The starting design is a 64-residue minibinder modelled against an N-acetyltransferase from Cytobacillus.

Target sequence: MLRQQKPQLESLNESDIERLIQLSTSVGWDYDYDEIKTILSSGKVFGHKTENGEVVSSAAIIPYDTNIASIGLVIVKRNYRGMGLAKEVMQKCIHFANKSMPIILIATDEG

Starting binder: NEMVPVWVFDKGKPYQIEIPEDLLEETVESLLEKDPGEPVEFRHEGRTYAAVLDKDGLFIFRLN

The predicted pose of the binder on its target:
Amino acid sequence: MLRQQKPQLESLNESDIERLIQLSTSVGWDYDYDEIKTILSSGKVFGHKTENGEVVSSAAIIPYDTNIASIGLVIVKRNYRGMGLAKEVMQKCIHFANKSMPIILIATDEG
Amino acid sequence: NEMVPVWVFDKGKPYQIEIPEDLLEETVESLLEKDPGEPVEFRHEGRTYAAVLDKDGLFIFRLN
């Protein structure tokens, strides 16, 4: 019945690395500091923050080449699902890529 | 609705299609309810695709 206070959509940076690690752990992923730092330095990361500064969602748009980008680091904390957060971060990534380059989804294994 | 270009793989052969932005977003929401690497199927223009989300990113494969 009670509505959760909606977290705020932000562009994330290196000061958020530890919070992103915590988010990835909360959904069972094993990102480490260097992996997230590389993503942040290679592309744009968007996410939602609570009033207390906790990061509860993320998505990254990562340039692969001059005119190709991929989407990764797509995470929403379980307790924050169903609030439209995934849609919001995906829209940011898609709209960022549309200004700069077409989106590419890269297969790294079985095809 | 807006269309977004995405790369799709069919037996290792990449090609580009355009799908509705809403369809991509709904597919990602479905993927987030699953374990990493578990696929979600969607249909577009008479074909069936599988999307996968894991640590390496978001990928789309054509099934038929």
């Amino acid at each position: 019945m009670l509505r959760q206070q909606k977290p705020q959509l932000e562009s994330l940076n290196e000061s958020d690395i530890e919070r992103l690690i915590q988010l990835s752990t909360s959904v069972g992923w094993d990102y480490d500091y260097d992996e997230i730092k590389t993503i942040l330095s290679s592309g744009k990361v968007f996410g939602h923050k609570t009033e207390n500064g906790e990061v509860v969602s993320s998505a990254a748009i990562i340039p692969y080449d001059t005119n190709i980008a991929s989407i990764g680091l797509v995470i929403v904390k379980r307790n924050y699902r169903g609030m439209g957060l995934a849609k919001e971060v995906m829209q940011k990534c898609i709209h960022f890529a549309n200004k700069s380059m077409p989106i590419i989804l890269i297969a790294t294994d079985e095809g | 609705n807006e269309m977004v270009p995405v790369w799709v793989f069919d037996k290792g052969k990449p090609y580009q299609i355009e799908i509705p932005e809403d369809l991509l977003e709904e597919t990602v929401e479905s993927l987030l309810e699953k374990d990493p690497g578990e696929p979600v199927e969607f249909r577009h223009e008479g074909r069936t695709y599988a999307a996968v989300l894991d640590k390496d990113g978001l990928f789309i494969f054509r099934l038929n």

The binder's helix lays Leu24 and Val28 against the target's Met90, and Leu32 against its Val74 and Val76. The binder's first and fifth strands cover the target's loop from Pro102 to Thr108, while binder Pro36 and Lys55 reach target Trp29 and Tyr31, respectively. All structures and effects on binding here come from computation, not experiment.

Each design alters the incumbent, the best design so far. What does lysine do in place of the binder's Asp35, a loop residue with no lasting target contact?

Prediction: The change is expected to help, and it is carried forward. Lys35 finds no steady partner either, though binder Lys55 now rests on target Trp29. Any benefit is probably indirect.

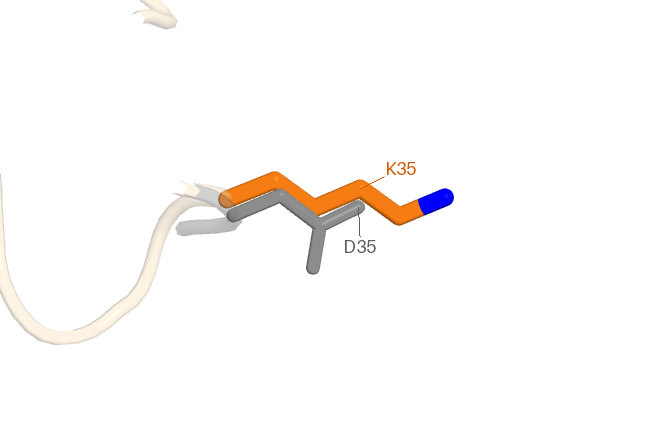
Lysine (orange) in place of Asp35 (gray), with no target residue, otherwise blue, close enough to draw. Dashes in these pictures mark polar contacts in a single prediction; only those that persist from model to model count as bonds in the text.

How does arginine fare in place of Glu33, which grazes the target's Arg81 from the binder's helix?

Prediction: This design scores below the incumbent. Arg33 has no stable contact, although binder Trp7 picks up target Ile68. Repulsion between the two arginines is a likely cause.

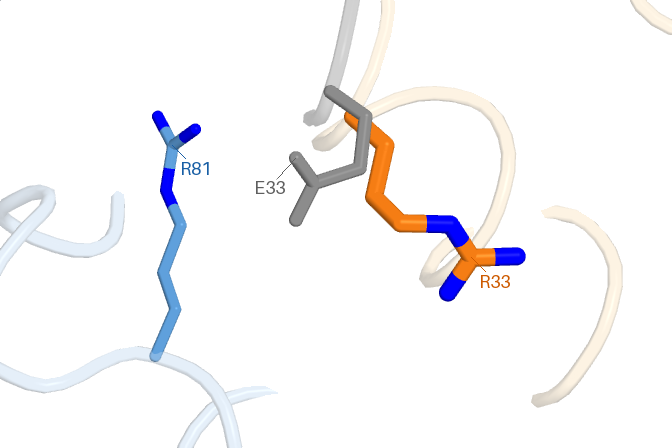
Arginine in place of Glu33, with target Arg81.

Binder Glu29, on the same helix, brushes the target's Ala86 and Lys87. What follows from aspartate in its place?

Prediction: Binding is predicted to weaken. Asp29 brushes only Ala86, and binder Glu21 loses its packing against target Ile94 and its hydrogen bond to target His95. Since the charge is unchanged, glutamate's longer reach may matter.

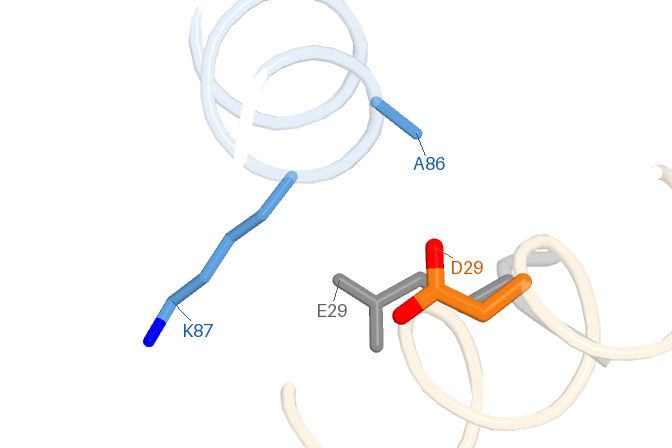
Aspartate in place of Glu29, with target Ala86 and Lys87.

What about tyrosine in place of Val4, which sits in the binder's first strand against the target's Ile94 and Ile103?

Prediction: The design is predicted to bind worse. Tyr4 keeps Ile94 but not Ile103, and binder Glu21 again lets go of target Ile94 and His95. The ring may be too bulky for a spot that a compact valine fills.

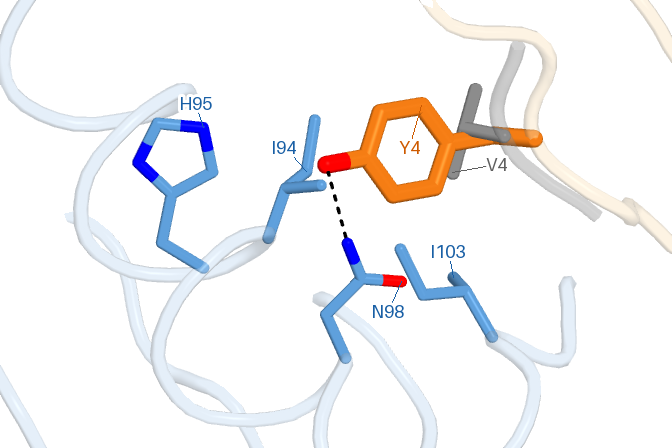
Tyrosine in place of Val4, with target Ile94, His95 and Ile103.

Suppose the binder has tyrosine in place of Glu29 and serine in place of Phe61. The glutamate skims target Ala86 and Lys87, and the phenylalanine, in the fifth strand, lies against target Gly111. What happens?

Prediction: Together the changes are expected to hurt. Tyr29 meets target Val76, Arg81 and Ala86, while Ser61 has no lasting partner. The binder shifts, and its Glu21 trades target Ile94 and His95 for a hydrogen bond to Gln91, which binder Glu25 loses. Neither change can be blamed alone.

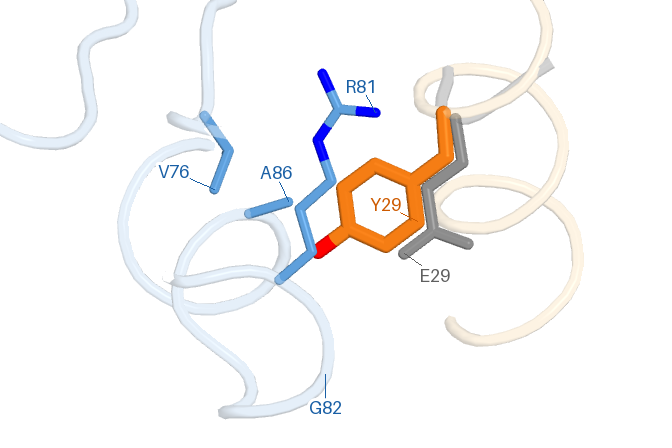
Tyrosine in place of Glu29, with target Val76, Arg81 and Ala86 and the old binder laid onto the new pose.

Binder Asp54, in the fourth strand, lightly touches target Trp29 and Tyr31, while binder Phe59, in the fifth, covers target Leu105, Ile106 and Ala107. What comes of tryptophan in place of Asp54 with leucine in place of Phe59?

Prediction: The pair scores below the incumbent. Trp54 makes the same faint contacts, Leu59 retains only Ala107, and binder Lys55 adds a hydrogen bond to the backbone of target Asp30. The cost could lie in the lost acid, the reduced packing or both.

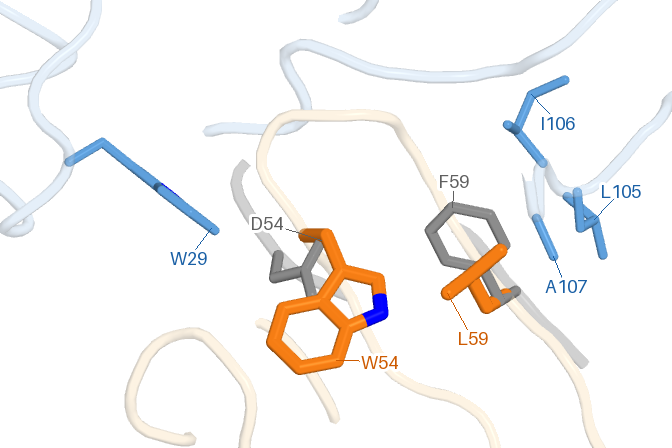
Tryptophan in place of Asp54 and leucine in place of Phe59, with target Trp29, Leu105, Ile106 and Ala107.

How does the binder respond to asparagine in place of Glu2, a loop residue without a steady target partner, and alanine in place of Val28, which presses on target Met90 from the helix?

Prediction: This design is predicted to bind better and becomes the incumbent. Asn2 stays free, and Ala28 still meets Met90. Binder Phe9 gains target Thr108, but binder Trp7 leaves target Ile104, and binder Leu58 and Ile60 leave target Leu105. These contacts do not explain the gain, and neither change is tested alone.

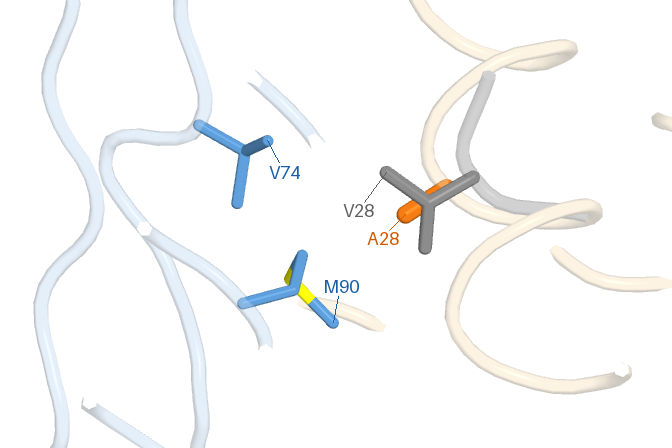
Alanine in place of Val28, with target Val74 and Met90.

Binder Phe59 now lies along the target's Ile106, Ala107 and Thr108. What does arginine do in its place?

Prediction: The change is predicted to strengthen binding and is kept. Arg59 packs only against Ile106, and binder Phe9 loses Thr108. However, binder Trp7 regains target Ile104, and binder Lys55 adds packing with target Glu35 and a hydrogen bond to the backbone of target Asp30. A positive charge may suit the nearby target Asp109, though no steady salt bridge appears.

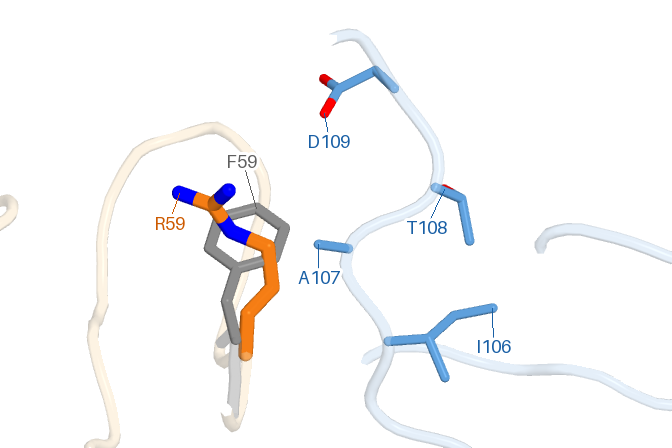
Arginine in place of Phe59, with target Ile106, Ala107, Thr108 and Asp109.

What is the effect of isoleucine in place of Phe9, which leans on target Ala107 from the binder's first strand?

Prediction: The design scores about level with the incumbent, which stays. Ile9 meets target Thr108 instead, binder Trp7 moves from target Ile104 to Ile103, and binder Ile60 gains target Ile106. An aromatic ring seems dispensable here.

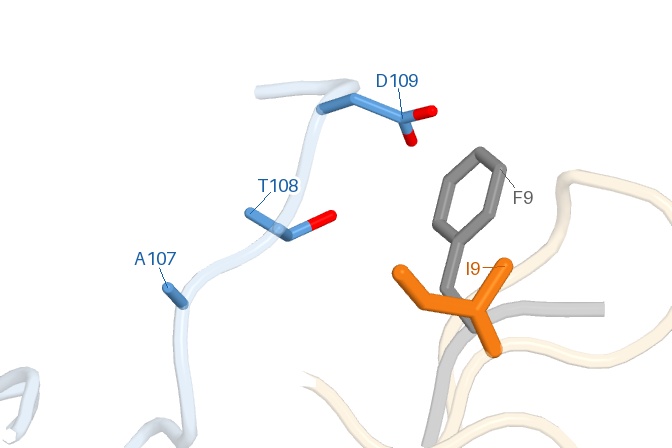
Isoleucine in place of Phe9, with target Ala107, Thr108 and Asp109.

Binder Asp54 still only skirts the target's Trp29 and Tyr31. How does phenylalanine fare in its place?

Prediction: It is expected to hurt. Phe54 engages those rings no more closely, while binder Lys55 gains a backbone hydrogen bond to Tyr31 and stops packing against target Glu35. The aspartate may help position the neighbouring lysine.

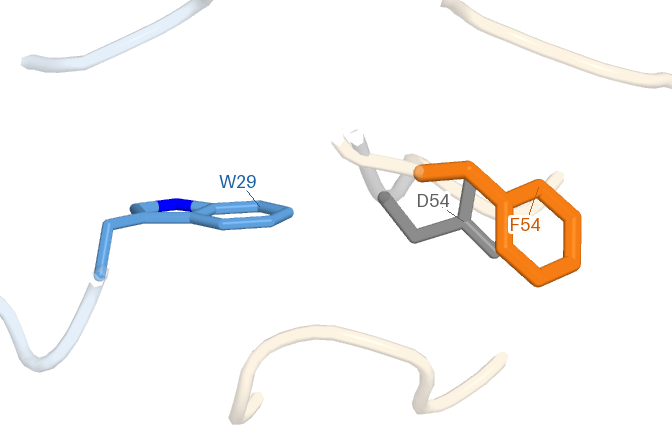
Phenylalanine in place of Asp54, with target Trp29.

In the incumbent, the helix residue Glu29 rests against target Ala86. What happens with lysine in place of Glu29?

Prediction: The design is predicted to bind far worse. Lys29 holds no steady contact, and binder Leu24 comes away from target Met90. The target's Lys87 and Arg81 plausibly repel a positive side chain here.

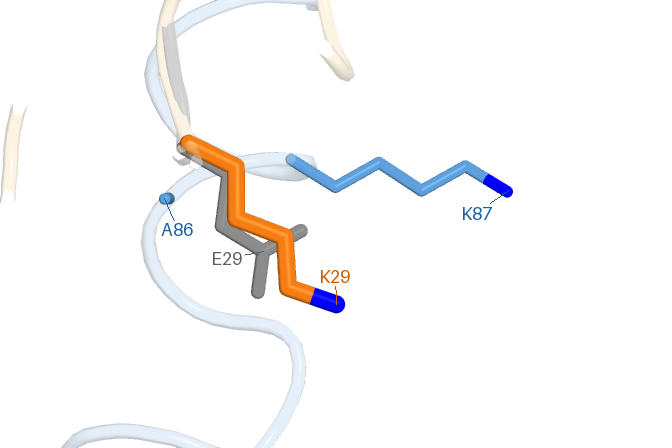
Lysine in place of Glu29, with target Ala86 and Lys87.

In the binder's loops, Pro36 sits on target Trp29, and Gly57 just reaches target Ile71 and Gly72. What follows from phenylalanine in place of Pro36 and threonine in place of Gly57?

Prediction: This design scores far below the incumbent. Its placement on the target is too uncertain for contacts to be read. Proline restrains a backbone and glycine permits unusual turns, so either replacement might distort a loop.

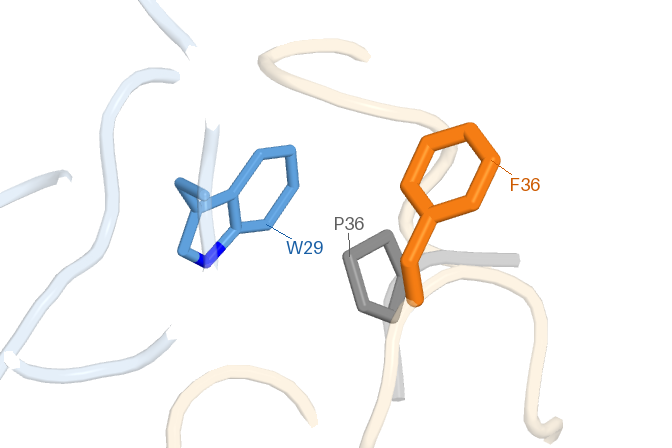
Phenylalanine in place of Pro36, laid onto the earlier design's pose, with target Trp29.

What does arginine do in place of binder Glu29, the helix residue lying against target Ala86?

Prediction: Binding is predicted to weaken greatly. Like lysine, Arg29 finds no lasting partner, and binder Leu24 loses target Met90. The shared pattern points to positive charge as the likely problem.

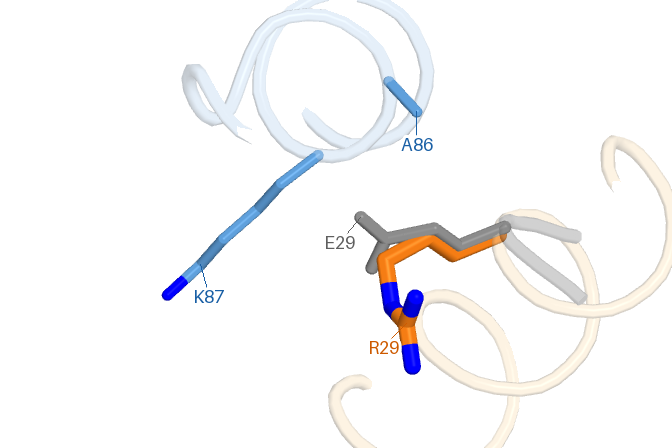
Arginine in place of Glu29, with target Ala86 and Lys87.

What about alanine in place of binder Asp54, given that residue's glancing contact with target Trp29 and Tyr31?

Prediction: The design is predicted to bind worse. Ala54 remains marginal, and binder Lys55 rearranges as it does with phenylalanine. Binder Val4 also loses target Ile94, and binder Glu33 loses a salt bridge to target Arg81. With large and small replacements both scoring lower, aspartate's charge or hydrogen bonding probably matters more than its size.

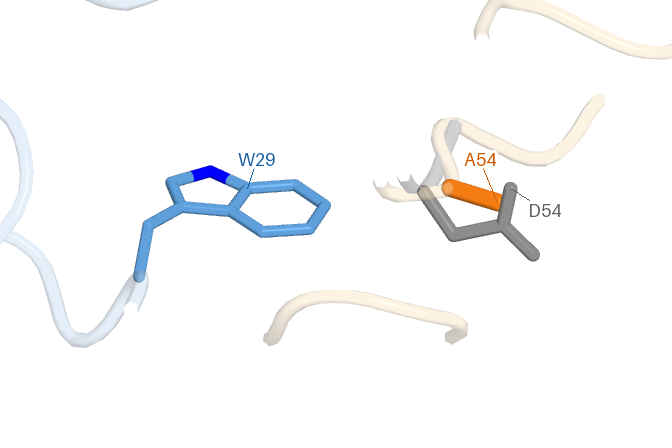
Alanine in place of Asp54, with target Trp29.

Leu58, in the binder's fifth strand, shares a backbone hydrogen bond with target Ile71 and nestles against target Leu105. How does tryptophan do in its place?

Prediction: The change is expected to hurt badly. Trp58 keeps the backbone bond but lies against target Met90 and Ile106 instead. Binder Val4 moves from target Ile94 to Ile104, and binder Trp7 from target Ile104 to Leu105. The large ring probably crowds the interface and displaces the surrounding packing.

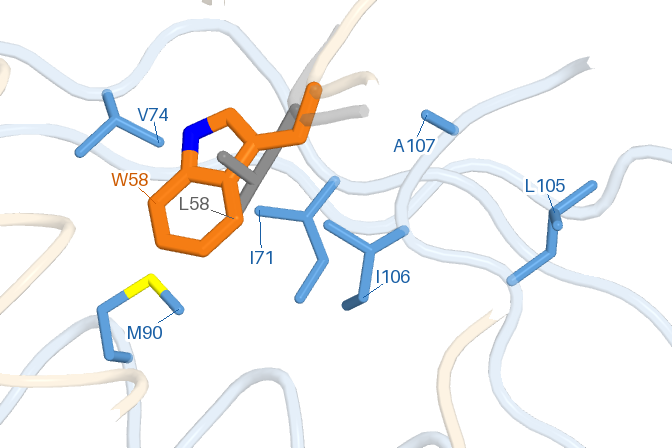
Tryptophan in place of Leu58, with target Ile71, Met90, Leu105 and Ile106.

Trp7, in the binder's first strand, contacts target Ile104, and Glu25, in its helix, contacts target Lys87 and Gln91. What results from isoleucine in place of Trp7 and phenylalanine in place of Glu25?

Prediction: Expected binding is about unchanged, so the incumbent stays. Ile7 keeps Ile104, and Phe25 spreads over target Lys87, Met90, Gln91 and Ile94. Binder Glu21 and Leu24 both lose Ile94, and Glu21 also loses its hydrogen bond to target His95. The gains and losses may cancel.

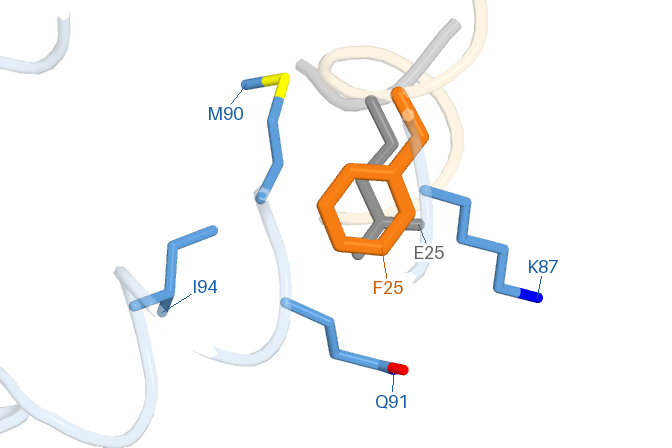
Phenylalanine in place of Glu25, with target Lys87, Met90, Gln91 and Ile94.

The best design overall carries asparagine in place of Glu2, alanine in place of Val28, lysine in place of Asp35 and arginine in place of Phe59. It is predicted to bind far better than the starting design, and its interface is modelled with confidence.

Final binder: NNMVPVWVFDKGKPYQIEIPEDLLEETAESLLEKKPGEPVEFRHEGRTYAAVLDKDGLRIFRLN

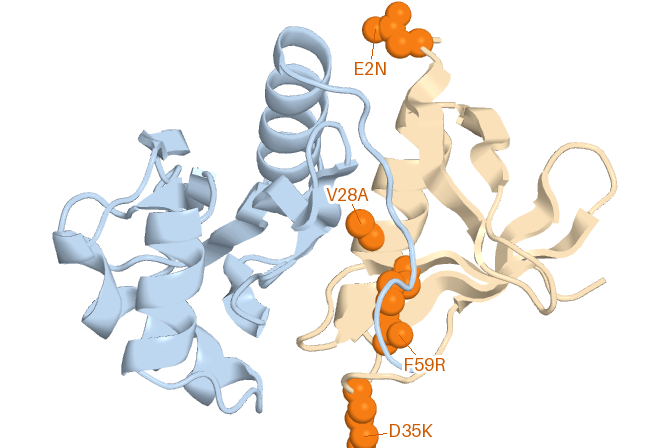
The final complex, with the target pale blue, the binder pale orange and the side chains that differ from the start as orange spheres.

For this target, the predictions favor a hydrophobic centre built from moderately sized side chains. Binder Val4, Leu24 and Ala28 cover the target's Met90 and Ile94, and binder Leu32 and Leu53 meet its Val74. Binder Leu58 pairs its backbone with target Ile71, while the first strand follows the target's loop from Pro102 to Ala107. That strand appears to tolerate isoleucine at position 9, and at position 7 when phenylalanine occupies 25.

Around this centre, the predictions favor well-placed charges on the binder: Glu21 at target His95, Glu29 and Glu33 toward the target's basic Lys87 and Arg81, Lys55 at its acidic Asp30 and Glu35, aspartate at 54 and arginine at 59. They also prefer lysine to aspartate at binder position 35, despite the lack of direct contact. They disfavor a positive charge at binder position 33 and especially 29, a shorter acid at 29, bulky rings at 4 or 58, and replacing the binder's Pro36 and Gly57 together.